# Fitting a minibinder to the surface of VP5

The binding site on VP5, a protein from Microviridae, poses a problem of mixed chemistry. Greasy methionine, valine and leucine side chains lie among charged residues and polar backbone groups. A binder has to cover the nonpolar surface without cutting polar atoms off from water and leaving them unpaired.

Target sequence: MIMQACAVYDKKVNAYMLPQFFRTRGEAMRAFMDAVNSEQAPWKRHAEDYLFCLLGTYDDSSGVTVNKDVPEILMSAMDCVVLDNNNLSSSAALGSA

Starting minibinder, 63 residues: SLEELQRRVGSPVDRLVEAGSDEEYARIREELARVIAEFLPPEEAARLFPAAIFQVEMRREQQ

Predicted starting complex, target first:
Amino acid sequence: MIMQACAVYDKKVNAYMLPQFFRTRGEAMRAFMDAVNSEQAPWKRHAEDYLFCLLGTYDDSSGVTVNKDVPEILMSAMDCVVLDNNNLSSSAALGSA
Amino acid sequence: SLEELQRRVGSPVDRLVEAGSDEEYARIREELARVIAEFLPPEEAARLFPAAIFQVEMRREQQ
């Protein structure tokens, strides 16, 4: 099966973080959105600095990896932050607003 | 501000997930596009809007 190799790019340090592998682009995007949604993820605090990128593919039947010539930007952490607040415990937020 | 954008985007996103007809969905989708364009330059809006629709569709498929 052809898997998608994705990594977070940090614009401040001009470097990619450790890549992860997903079956589809949609699965990767969902996982990234969930990770930004997580309280333990650092991306939420500095969302303007992080891009989630598709680097290439990994064939799990052959072990062969193929990188794209240019990484493809799938979404930014800021996109996730803007959308994330909809899934939090909004009853407490509504009460304080 | 970021908090205001989150609030302004959150309502149409949630309503898109719950939309019961194609007409209702289309109307709210258009509202979402306008809200995003109000707060963000075109380049950023072009990234955020598809991400929002992607989230909506994922949530609808789960329910």

Every structure and binding outcome here comes from computation, not from experiment.

At the start, Leu2, Leu5, Gln6 and Val9 on the binder's first helix gather around target Val81 and Val82. On its third helix, Leu48, Ala51 and Ala52 cover the region of target Met75 and Leu83, while Phe54, Gln55 and Met58 meet the target helix bearing Gly26, Met29, Arg30 and Met33. Each step applies the binder replacements in its heading to the best design so far.

## Step 1: Leu2 to Phe, Gly10 to Asn, Gln55 to Lys

The modelled interface improves, and all three replacements are kept. Where Leu2 touched target Val81, the larger Phe2 also reaches Met78 and Val82. Asn10 hydrogen-bonds to the target backbone at Val82. Lys55 preserves the contact with target Met33 and adds a hydrogen bond to the backbone of Leu83. Any of these could contribute to the gain.

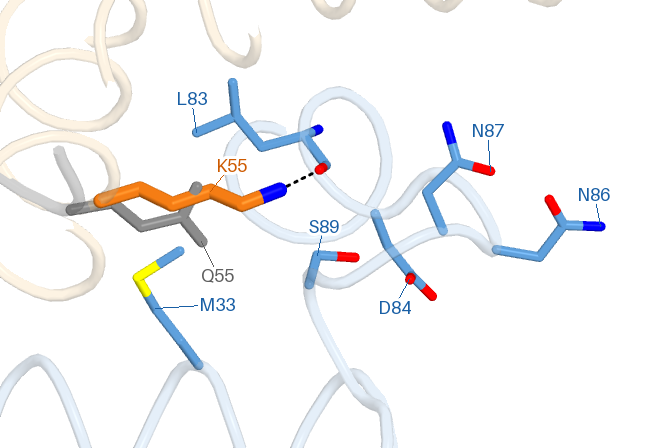
Gln55 to Lys near target Met33 and Leu83, with the old side chain gray, the new one orange and target residues blue. In every panel, a dashed line is a polar contact in that particular model; the text goes by what most predictions agree on, which may be fewer bonds.

## Step 2: Arg47 to Thr, Met58 to Asp, Arg59 to Glu

Predicted affinity decreases sharply, so the step 1 design stays. No reliable bound arrangement emerges, leaving only the old contacts to reason from. Met58 lay against target Arg30, and although aspartate offers a complementary charge, it lacks methionine's long nonpolar surface. The third helix also becomes much more negative.

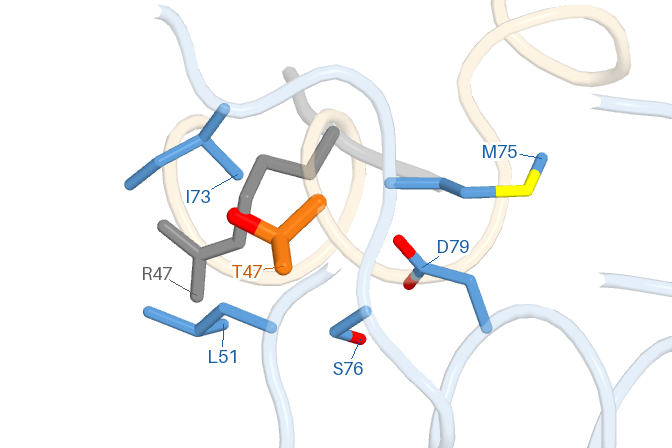
Arg47 to Thr, overlaid on the earlier pose near target Ile73 and Asp79.

## Step 3: Phe2 to Leu, Asn10 to Gln, Lys55 to Leu

This variant is a poorer predicted binder and is set aside. Leu2 retains target Met78 but loses Val81 and Val82. Gln10 no longer bonds to the target backbone, and Leu55, though it touches target Met33 and Leu83, has no side-chain hydrogen-bond donor. Undoing much of what step 1 added probably explains the loss.

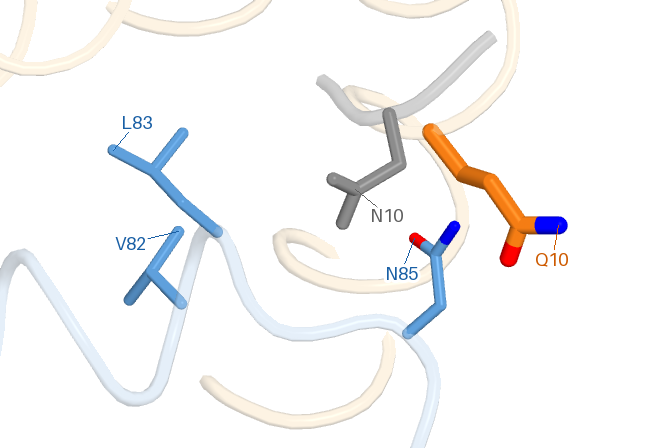
Asn10 to Gln beside target Val82, Leu83 and Asn85.

## Step 4: Ala52 to Ile, Phe54 to Arg

A large predicted loss follows, with no dependable model of the complex. Phe54 spanned target Gly26, Met29, Arg30 and Met33, so arginine would bring positive charge to a largely nonpolar patch beside another arginine. Isoleucine may also be too bulky where Ala52 met target Leu83.

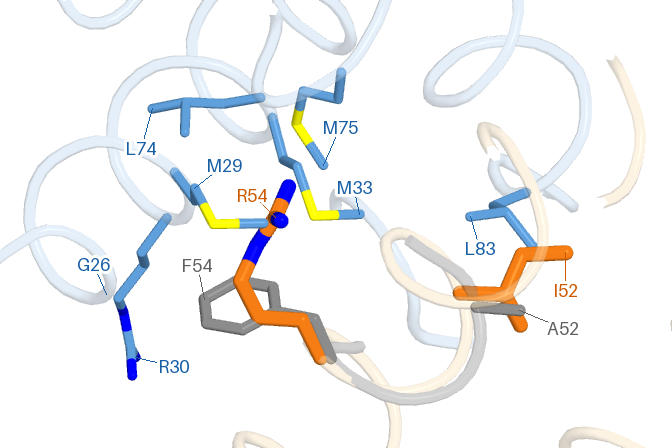
Phe54 to Arg and Ala52 to Ile, overlaid on the earlier pose near target Met29, Arg30, Met33 and Leu83.

## Step 5: Gln6 to Arg, Lys55 to Arg, Met58 to Asp

The modelled interface deteriorates badly, and the binder's placement becomes uncertain. Gln6 hydrogen-bonded to the target backbone at Val81 and Asp84, as Lys55 did at Leu83. Arginine can donate such bonds, but its reach and geometry differ. Asp58 is a further suspect, shared with step 2.

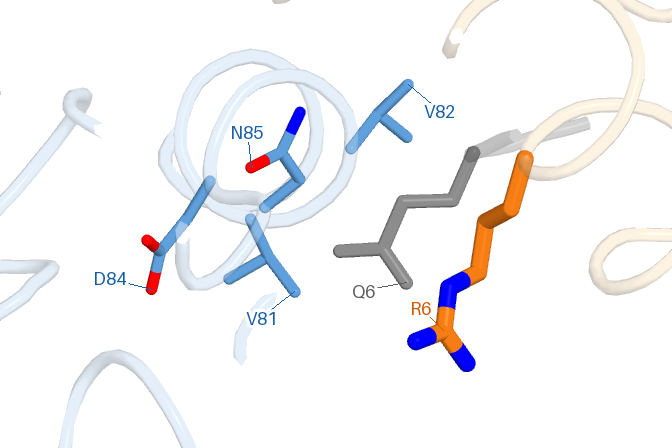
Gln6 to Arg, overlaid on the earlier pose near target Val81 and Asp84.

## Step 6: Gln6 to Met, Lys55 to Leu

The result is a far poorer predicted binder that cannot be placed with confidence. Both replacements exchange a side chain that bonded to the target backbone for a nonpolar one. This suggests that added grease does not automatically compensate for lost hydrogen bonds, even beside hydrophobic residues.

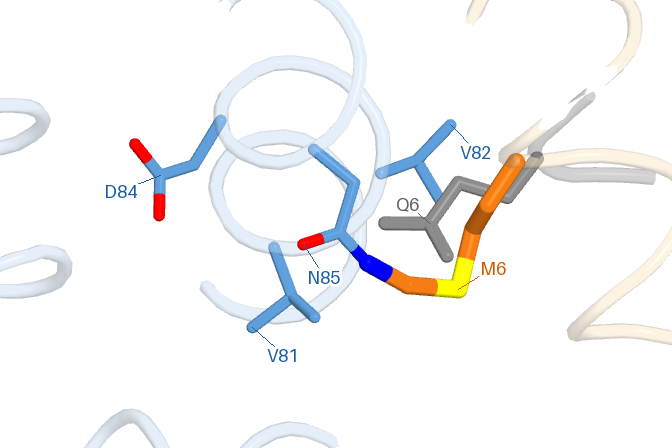
Gln6 to Met beside target Val81, Val82 and Asp84.

## Step 7: Leu5 to Pro, Ala51 to Ser, Lys55 to Arg

Predicted affinity decreases steeply, and no clear binding mode remains. Leu5 rested on target Val82, and proline, lacking a backbone amide hydrogen, may distort the first helix there. Serine adds a hydroxyl where Ala51 met target Met75 and Asp79. Neither effect can be separated from that of Arg55.

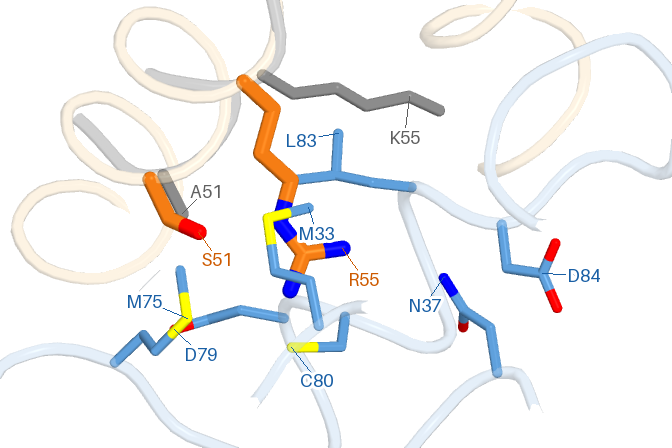
Lys55 to Arg and Ala51 to Ser, overlaid on the earlier pose near target Met33, Met75 and Leu83.

## Step 8: Phe2 to Ala, Val9 to Asp, Asn10 to Arg

Together these bring a heavy predicted loss and an unresolved complex. Alanine removes the ring that covered target Met78, Val81 and Val82. Aspartate puts a charge where Val9 grazed target Leu83, and arginine may not reproduce the hydrogen bond from Asn10 to the target backbone.

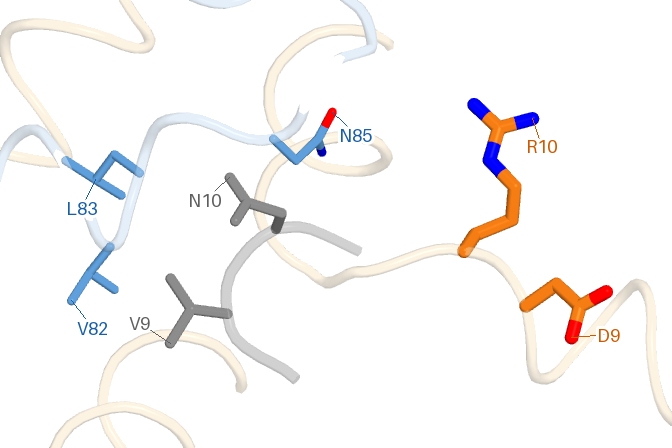
Asn10 to Arg and Val9 to Asp, overlaid on the earlier pose near target Val82 and Leu83.

## Step 9: Phe2 to Leu, Asn10 to Tyr, Met58 to Asp

The modelled interface deteriorates severely, leaving no trustworthy contacts to inspect. Leu2 covered less of the target than phenylalanine in step 3, and tyrosine is much larger than the asparagine that reached target Val82. Asp58 may again sacrifice packing against target Arg30.

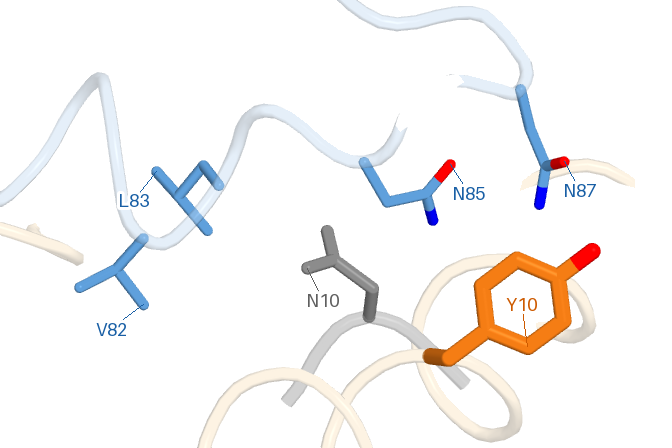
Asn10 to Tyr, overlaid on the earlier pose near target Val82, Leu83 and Asn85.

## Step 10: Gln6 to Arg, Met58 to Asp

This pair makes a much poorer predicted binder, with no settled position on the target. It repeats step 5 while leaving binder Lys55 intact, so Arg55 is not needed for a loss this large. Whether Arg6, Asp58 or both are responsible remains open.

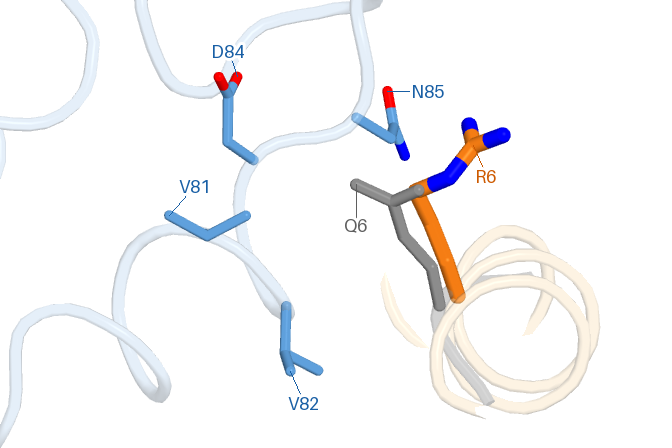
Gln6 to Arg, overlaid on the earlier pose near target Val81, Val82 and Asp84.

## Step 11: Gln6 to Glu, Phe54 to Leu

Predicted affinity decreases greatly, and the binder sits differently. Glu6 loses the backbone hydrogen bonds and only brushes target Ala93 and Leu94, consistent with exchanging a donor amide for a carboxylate. Leu54 holds target Met29 and Met33 but gives up Gly26 and Arg30, suggesting that the ring's shape matters.

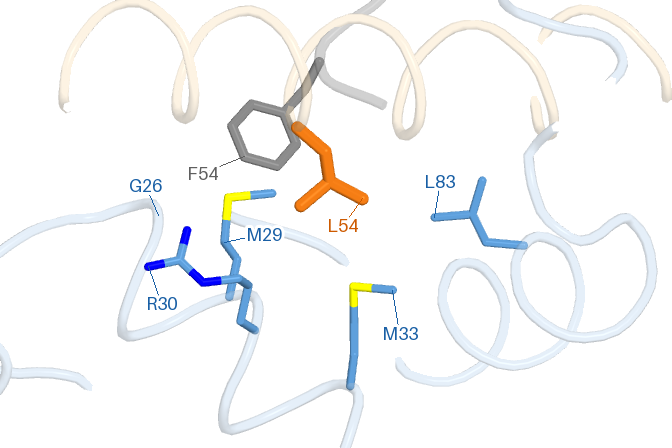
Phe54 to Leu beside target Gly26, Met29, Arg30 and Met33.

## Step 12: Leu48 to Tyr, Phe54 to Val, Met58 to Tyr

The predicted loss is large, and the bound geometry is unclear. Tyrosine may crowd the space Leu48 occupied among target Asp79, Val82 and Leu83, while valine probably cannot span the patch under Phe54. Tyr58 also puts a stiff ring in place of flexible methionine.

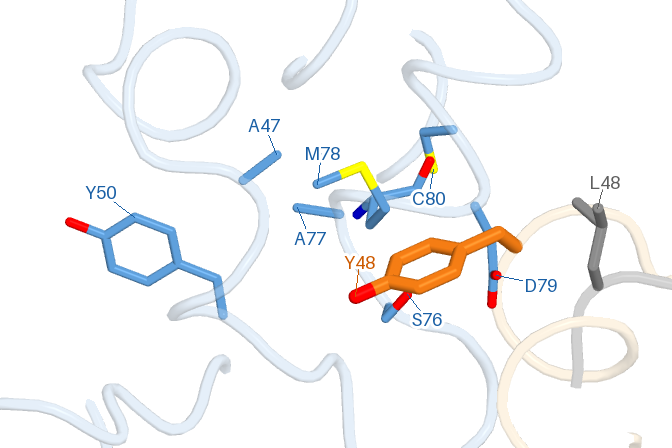
Leu48 to Tyr, overlaid on the earlier pose near target Met78 and Asp79.

## Step 13: Gln6 to Asp, Val13 to Leu, Arg59 to Ile

The modelled interface deteriorates markedly, with no convincing docked structure. Val13 only skimmed target Leu83, and Arg59 had no consistent partner. Suspicion therefore falls on Asp6, which cannot donate glutamine's hydrogen bonds and might repel target Asp84, although the other replacements could affect the binder's fold.

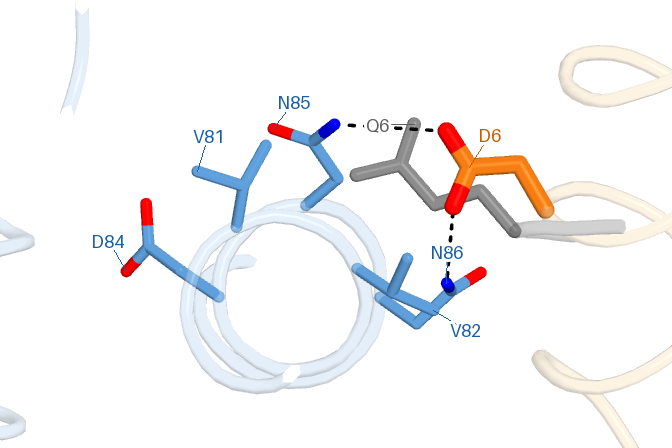
Gln6 to Asp beside target Val81, Val82 and Asp84.

## Step 14: Gln6 to Lys, Pro50 to Ser

Predicted affinity increases, making this the best design so far. The contacts do not readily explain why. Lys6 still touches target Val82, but binder positions 6 and 10 both lose their hydrogen bonds to the target backbone. Ser50, like the proline, has no regular target contact. Removing proline may relax the third helix, where Arg47 now rests against target Ile73.

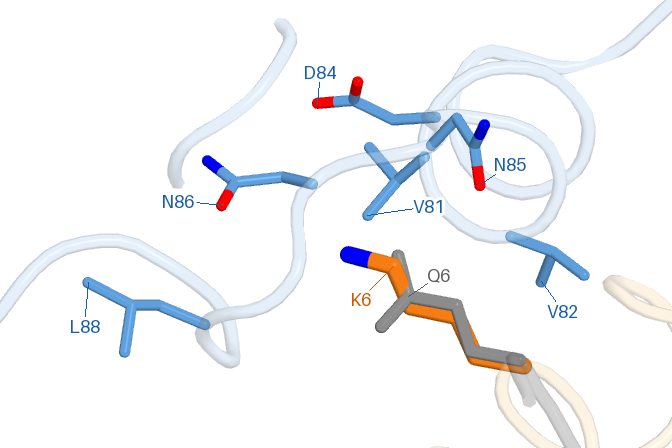
Gln6 to Lys beside target Val81, Val82 and Asp84.

## Step 15: Leu5 to Ser, Lys6 to Ala

The variant is a far poorer predicted binder than the step 14 design, and its placement is unreliable. Both original side chains leaned on target Val82. Shortening them together probably uncovers that valine and loosens the hold of the first helix.

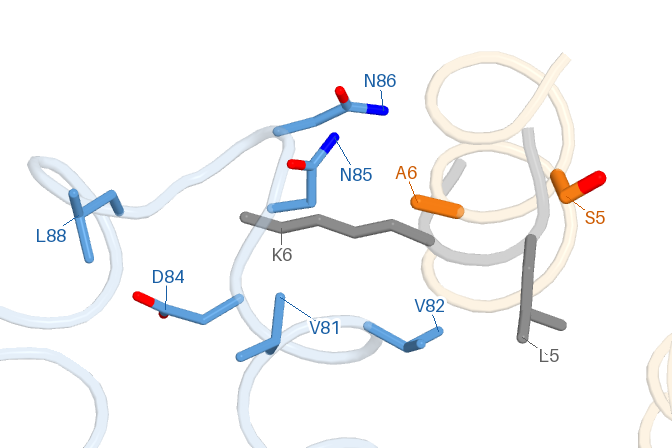
Lys6 to Ala and Leu5 to Ser beside target Val81 and Val82.

## Step 16: Arg47 to Leu, Ala51 to Val

A predicted gain results, and both replacements carry forward. Leu47 keeps arginine's contacts with target Ile73 and Met75 but gives up a salt bridge to Asp79. Where Ala51 touched target Met75, Val51 also reaches Asp79 and Leu83. Fuller nonpolar packing plausibly outweighs the lost charge pair, since exposed salt bridges often contribute little.

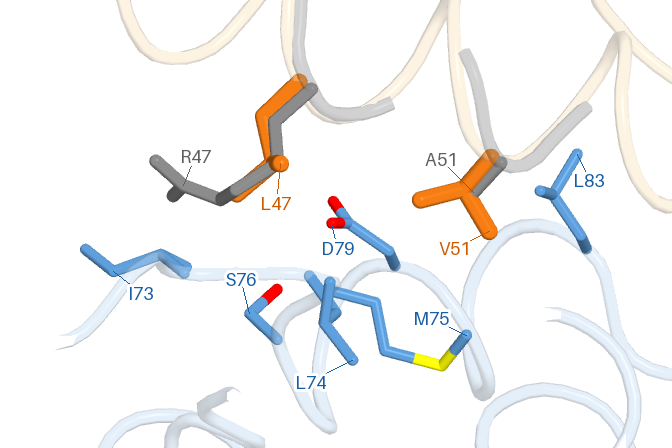
Arg47 to Leu and Ala51 to Val beside target Ile73, Met75, Asp79 and Leu83.

## Step 17: Lys6 to Ala, Phe54 to Tyr

Against the step 16 design, predicted affinity decreases sharply. Ala6 still meets target Val82, and Asn10 picks up target Leu88. Tyr54 stays on target Met29 and Met33 but loses Gly26. Its hydroxyl may shift the ring, though such modest contact changes do not fully explain so large a loss.

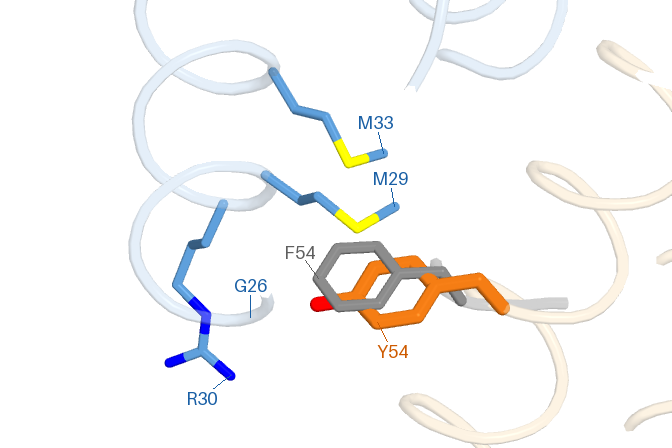
Phe54 to Tyr beside target Gly26, Met29 and Met33.

## Step 18: Phe2 to Ile, Phe54 to Asp

The modelled interface deteriorates greatly. Ile2 retains only target Met78, and Asp54 only target Met29. Binder Met58 also leaves target Arg30, while Lys6 gains a contact with target Asp84. Removing both rings appears to strip nonpolar coverage from both contacting helices.

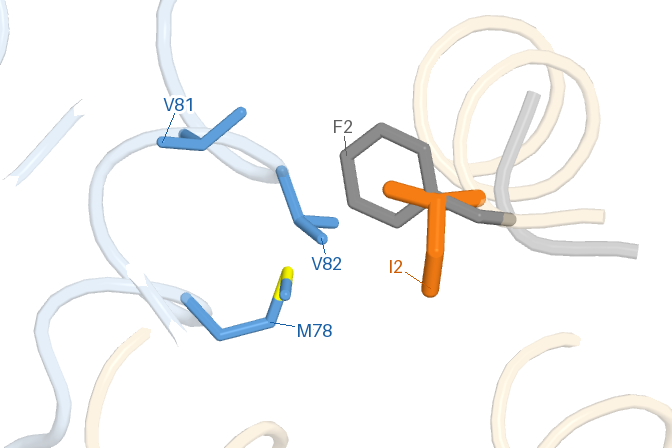
Phe2 to Ile beside target Met78, Val81 and Val82.

## Step 19: Asn10 to Leu, Leu48 to His, Ala52 to Gln

This combination brings a large predicted loss, with no well-defined complex. Asn10 had no stable target partner by this stage, whereas Leu48 and Ala52 both lay against target Leu83. Introducing polar side chains around that leucine seems the likelier cause.

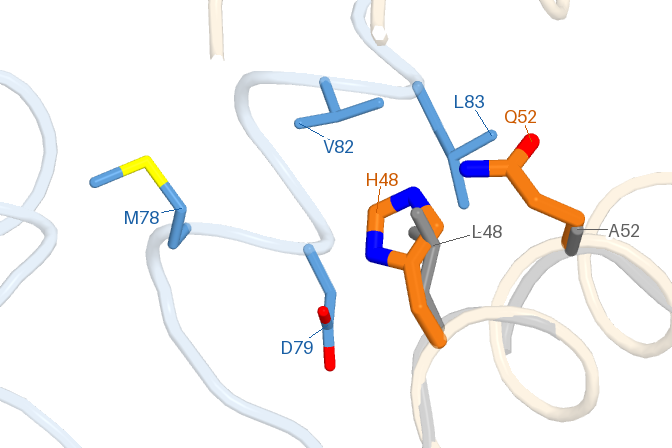
Leu48 to His and Ala52 to Gln, overlaid on the earlier pose near target Asp79, Val82 and Leu83.

## What VP5 asks of a binder

The best design overall comes from step 16 and is a far better predicted binder than the start. It combines Phe2, Asn10 and Lys55 from step 1, Lys6 and Ser50 from step 14, and Leu47 and Val51 from step 16. Its interface is modelled with confidence.

Final sequence: SFEELKRRVNSPVDRLVEAGSDEEYARIREELARVIAEFLPPEEAALLFSVAIFKVEMRREQQ

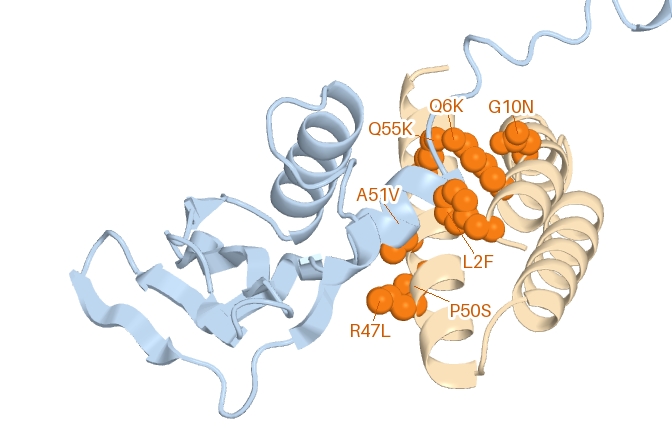
The final complex, with the target pale blue, the binder pale orange and side chains that differ from the start as orange spheres.

The predictions favor broad, closely fitted nonpolar coverage. On the binder's first helix, that means an aromatic Phe2 across target Met78, Val81 and Val82, with Leu5 and the long side chain of Lys6 against target Val82. On the third helix, it means aliphatic Leu47, Leu48 and Val51, plus a small Ala52, over the surface formed by target Ile73, Met75, Asp79, Val82 and Leu83.

They also favor Phe54 against target Gly26, Met29 and Met33, and flexible Met58 along target Arg30. Lys55 supplies both packing on target Met33 and a hydrogen bond to the backbone of target Leu83. The hydrogen bonds from binder positions 6 and 10 are dispensable in at least one setting.

The predictions disfavor every tested variant that replaces binder Phe2, Leu5, Leu48, Ala52, Phe54, Lys55 or Met58, and those that put an acidic residue at position 6 or 9. Because the replacements always come in groups, these are patterns rather than isolated effects. They argue against shrinking the aromatic contacts, crowding the snug positions, or trading nonpolar packing for a charge that only looks complementary.